Student: How can a binder cover a long, greasy stretch of helices while also satisfying the charged and polar side chains scattered along it? That is the problem on cell division protein ZapB, from Desulfovibrionaceae.

The target sequence: MATGNAVNDNGLEQELNLLKQQYERLREDKVRTEQNLDNIGRQLAELEEQAAQQYGTSDPEKLSQLLEEKRTENSRLVAEYRAHITSIVDGLQKLENGGGQ

The starting binder: SRRRRRRRRRARSAVSELRRRARAAAASDDDGGGRLARFYRILAGLAIEELIRMLAPEIREFR

Modelled complex:
């Protein structure tokens, strides 16, 4: 294919300039993404160390299981409290309705 | 008491911070951001359950 036509050269130059701009943008995005991944990696390592110190494991699945165990226990405590308060309120209502009988 | 209320306030602030970091990590559009967000969410959940347990002595006193 012959090259050197002034119209073809001008069109190719414009296309190369657009591709260059797109390449520079992609390169900047790549650098930013790499910096974000480095940041994420550092934060994950810190959280793993913190979890190991505080909960004895850094495994997210074991931590999730621990969370569910604590939720279940706390739900039982709250239900017990609610039942106790309801009993007190019912007893006070009977005293008020009975007029001190 | 004043000391117990201060402890609750500090724990509540820790939950808010962990949730904020989970949202910021989730805004990352890659797999690494999702793992970090999940980790922050789990830790926020554990902190919330500790807040609930700070009420446990008061609940037991009503027995």

Tutor: Every structure and outcome here is a computed prediction, with no assay behind it. Each mutant is compared with the parent sequence, meaning the best binder so far.

Student: What do I42->V and I52->Q do together?

Tutor: That mutant badly underperforms in silico. In the parent, binder I42 rests on target P60 and L63, and binder I52 on target N74. Afterwards no reliable pose emerges, and neither mutation can be singled out.

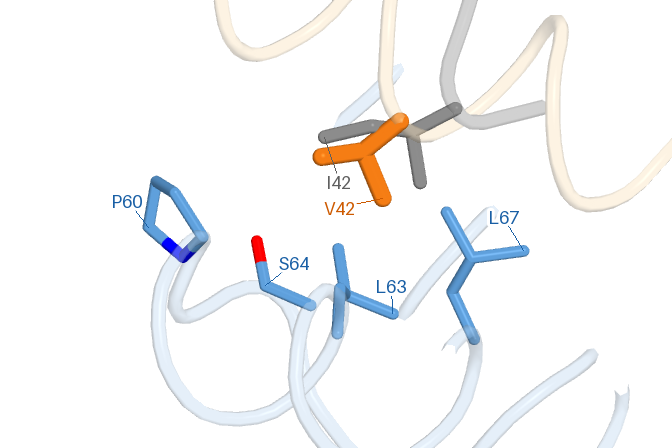
I42->V near target P60, L63, S64 and L67, with the old side chain gray, the new orange and target residues blue. Dashes in these pictures mark polar contacts in a single prediction; the discussion ignores those that don't recur across predictions.

Student: And I42->M alone?

Tutor: It is less likely to bind, by the model. Methionine still reaches target P60 and L63, so perhaps branched, less flexible isoleucine simply fits them better.

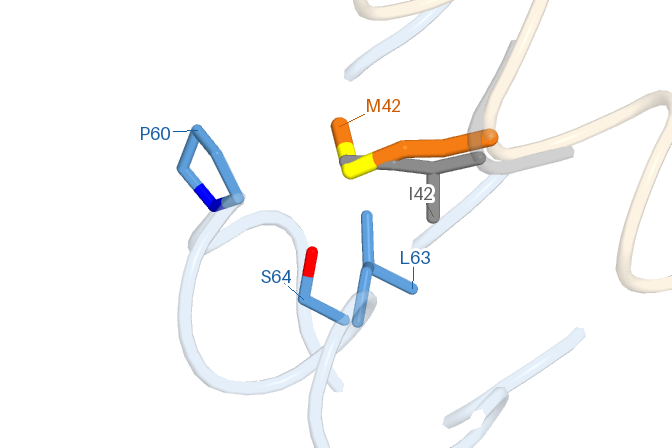
I42->M beside target P60, L63 and S64.

Student: What about L36->M?

Tutor: It underperforms in silico. Methionine keeps leucine's contacts with target I40, Q43 and L44, but binder Y40 loses its hydrogen bond to Q43, and binder R53 leaves target N74. The new shape may disturb how the helix sits.

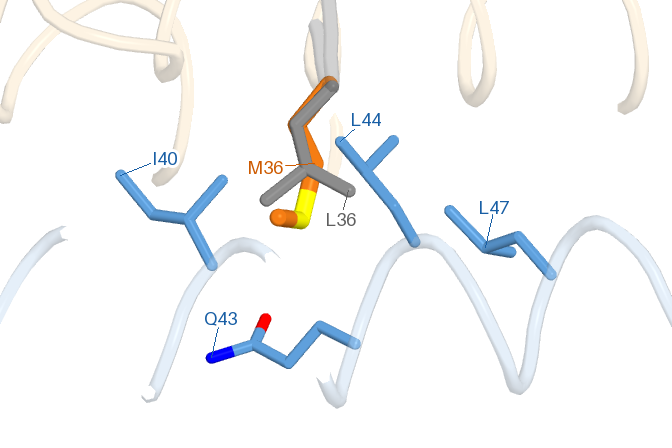
L36->M with target I40, Q43, L44 and L47.

Student: Y40->A with L46->F?

Tutor: By the model, binding becomes less likely. Alanine cannot hydrogen-bond to target Q43 and only grazes L47. Phenylalanine adds target L63 to leucine's partners, Y55, L66, L67 and K70. Despite further new contacts elsewhere, losing tyrosine or crowding that patch may cost more.

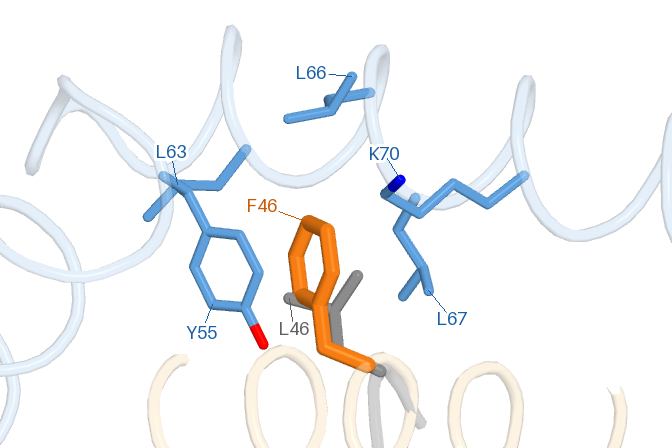
L46->F among target Y55, L63, L66, L67 and K70.

Student: How do A56->G and I59->W fare in the binder's loop?

Tutor: They perform about level with the parent in silico, and are not kept. Glycine gives up a faint touch on target L77. Tryptophan retains target Y81 and adds V78, while binder F62 loses Y81, so gains and losses may cancel.

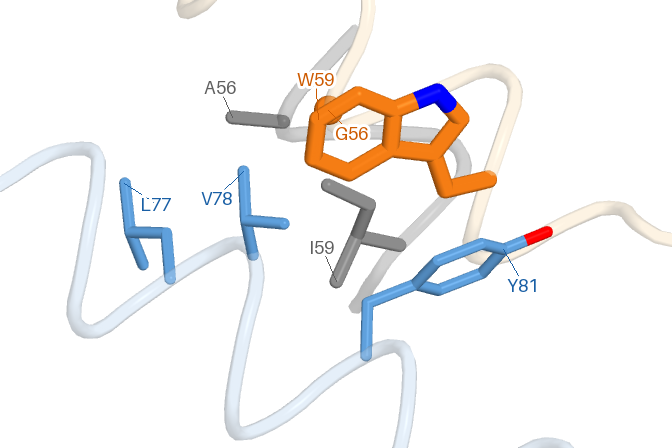
I59->W and A56->G near target L77, V78 and Y81.

Student: F39->A with I42->V?

Tutor: This pair underperforms in silico. Binder F39 spans target L47, E48, A51, P60 and L63, whereas alanine just brushes L44 and L47. Valine holds L63 but drops P60, and binder R38 loses its salt bridge to target E61. Shrinking both probably leaves this surface underfilled.

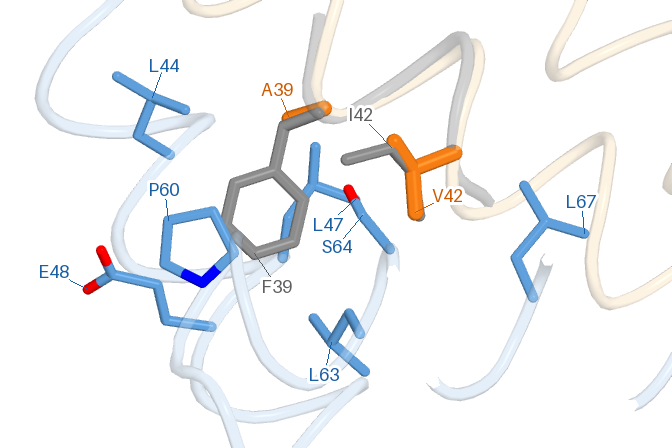
F39->A and I42->V facing target L44, L47, E48, P60, L63, S64 and L67.

Student: What happens with L36->F?

Tutor: The mutant is far less likely to bind, by the model, and has no dependable placement. Leucine's spot against target I40, Q43 and L44 may not accommodate a rigid ring.

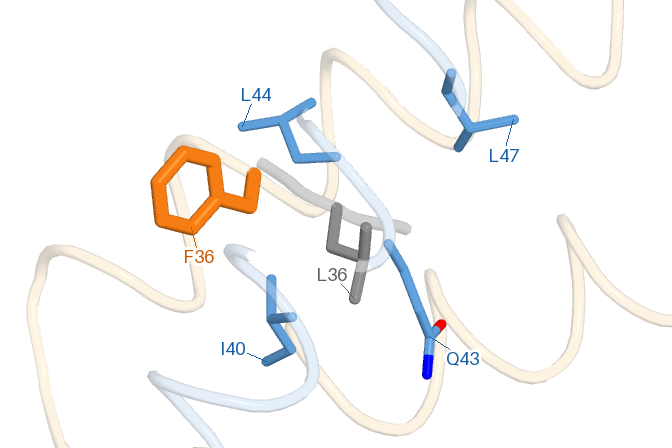
L36->F by target I40, Q43, L44 and L47.

Student: R38->L with F62->L?

Tutor: In silico, it underperforms. Binder R38's salt bridge to target E61 goes, as do binder F62's packing on target Y81, H84 and I85 and its backbone hydrogen bond to H84. Neither leucine finds a lasting partner, and the binder shifts. Either loss could matter.

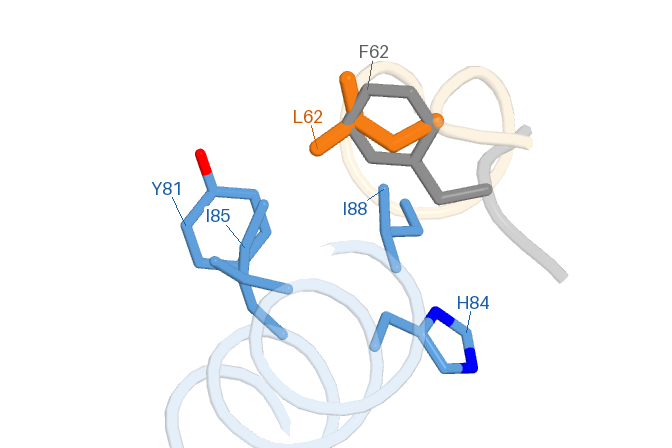
F62->L near target Y81, H84, I85 and I88.

Student: And A56->I?

Tutor: It outperforms the parent in silico and takes its place. Where alanine hardly reaches target L77, isoleucine settles against both L77 and V78. That added nonpolar burial seems to outweigh binder R53 leaving target N74 and binder F62 leaving target Y81.

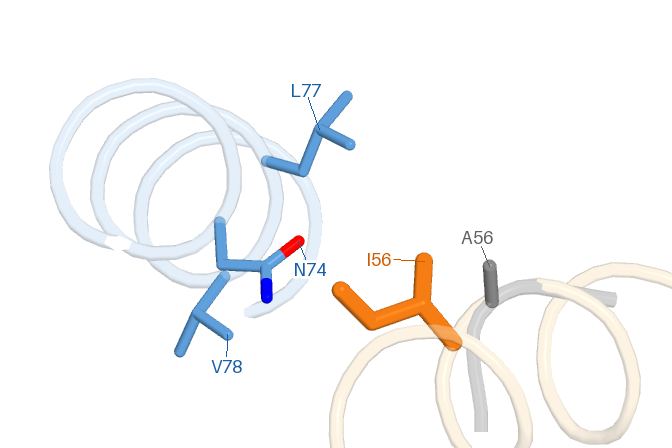
A56->I alongside target N74, L77 and V78.

Student: G34->D with F39->L?

Tutor: The model rates it more likely to bind, and both mutations join the parent sequence. Position 34 has no stable target contact either way, and leucine keeps only target L47, giving up E48, A51 and L63. Contacts don't explain the gain, though aspartate might steady the start of the binder's helix.

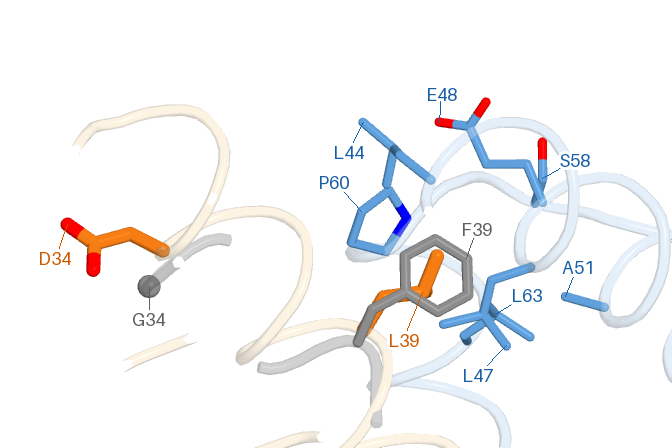
F39->L and G34->D, with target L44, L47, E48, A51, S58, P60 and L63.

Student: I42->S with E50->D?

Tutor: That combination underperforms in silico. Serine abandons target P60 and L63 and merely skims S64. Aspartate hydrogen-bonds to target Y55 and pairs with K70, where glutamate only brushes Q54 and Y55. These polar gains apparently cannot repay the lost packing and broken contacts elsewhere, including binder R38's bridge to target E61.

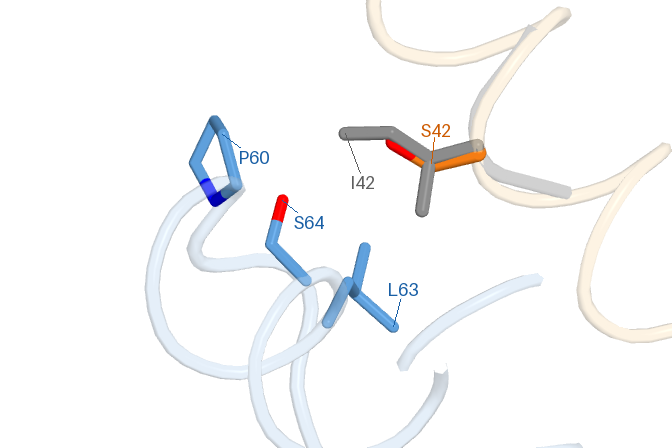
I42->S next to target P60, L63 and S64.

Student: What about E49->K?

Tutor: Binding is much less likely, by the model, with no trustworthy pose. Binder E49 lies against target K70 and R71, forms a salt bridge with R71 and hydrogen-bonds to N74. Lysine would bring positive charge to an already positive patch, which plausibly repels it.

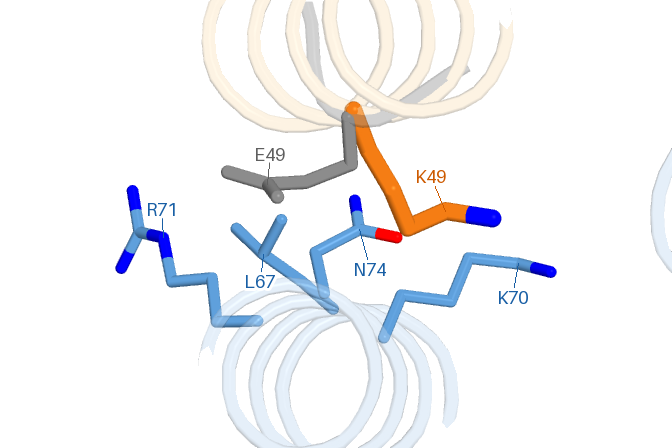
E49->K laid onto the parent's pose, with target L67, K70, R71 and N74.

Student: R35->V?

Tutor: It underperforms by a wide margin in silico. Arginine only grazes target L44, but valine lands on target Y81 and I85 in a different pose altogether. Possibly a new greasy spot invites a competing arrangement.

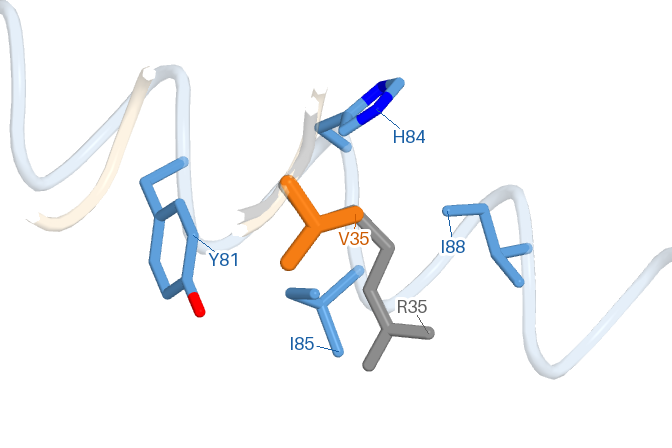
R35->V, with the old binder laid onto the new pose, near target Y81, H84, I85 and I88.

Student: Y40->F with L43->K?

Tutor: By the model, this mutant is far less likely to bind. Phenylalanine stays on target L47 but lacks the hydroxyl that bonds to Q43. Lysine trades leucine's packing on target L47, A51 and Y55 for a hydrogen bond to Q50, and binder L39 also leaves L47. Charge probably suits this oily patch poorly, though the two effects are entangled.

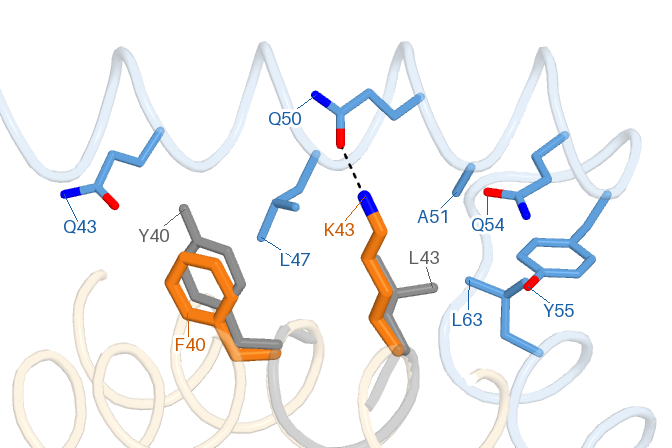
L43->K and Y40->F with target Q43, L47, Q50, A51, Q54, Y55 and L63.

Student: G45->A with E49->F?

Tutor: It heavily underperforms in silico, and the binder cannot be placed with confidence. Phenylalanine can replace neither glutamate's salt bridge to target R71 nor its side-chain hydrogen bonding to N74. Alanine might also crowd target L67, which glycine lightly touches.

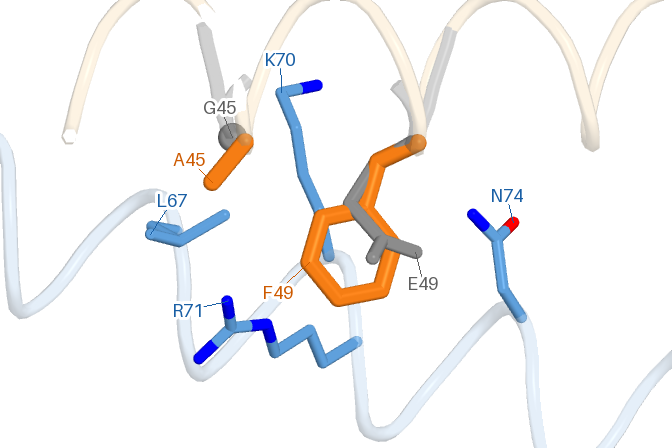
E49->F and G45->A laid onto the parent's pose, with target L67, K70, R71 and N74.

Student: D29->G with I59->A?

Tutor: This one outperforms in silico, and both mutations are kept. Position 29 has no lasting target contact before or after. Alanine gives up isoleucine's hold on target Y81, but binder P57 and F62 now lie against that ring, while binder D30 leaves target L37. The smaller side chain may let the loop settle, although glycine could contribute too.

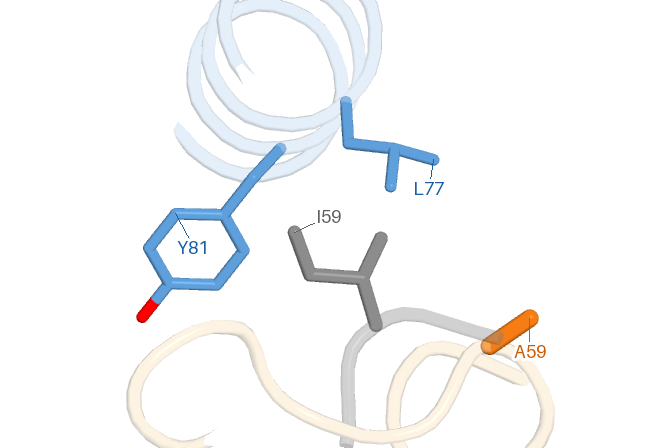
I59->A near target L77 and Y81.

Student: Which design is best overall?

Tutor: That last mutant, carrying D29->G, G34->D, F39->L, A56->I and I59->A. It far outperforms the start in silico, with a confidently predicted interface.

Its sequence: SRRRRRRRRRARSAVSELRRRARAAAASGDDGGDRLARLYRILAGLAIEELIRMLIPEAREFR

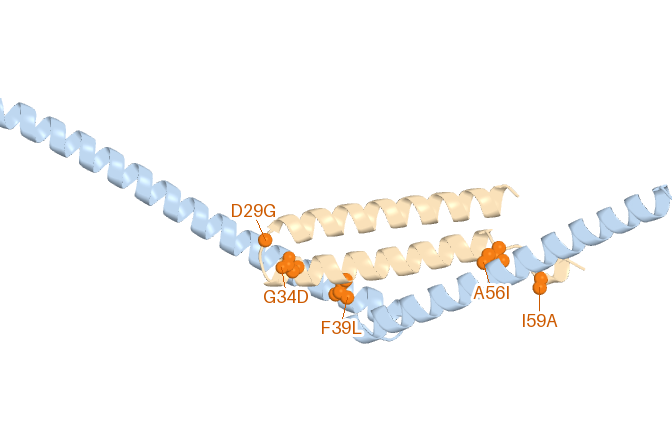
The final complex, with the target pale blue, the binder pale orange and side chains that differ from the start as orange spheres.

Student: So what does this target want from a binder?

Tutor: The predictions favor a stripe of medium-sized nonpolar side chains: binder L36 on target Q43 and L44, L39 and L43 on target L47, I42 on target P60 and L63, and L46 by target Y55, L66 and L67. In the loop, they favor I56 on target L77 and V78, with binder P57 and F62 against target Y81.

The favored polar anchors are binder E49 at target R71 and N74 and, on evidence from paired mutations only, binder R38 at target E61 and Y40 at target Q43.

The predictions argue against positive charge at binder position 49, a ring at 36, methionine at 36 or 42, and valine at 35. More tentatively, they discourage charge at 43 and shrinking 42. Fit appears to matter more than bulk, since the best design has smaller side chains at 39 and 59.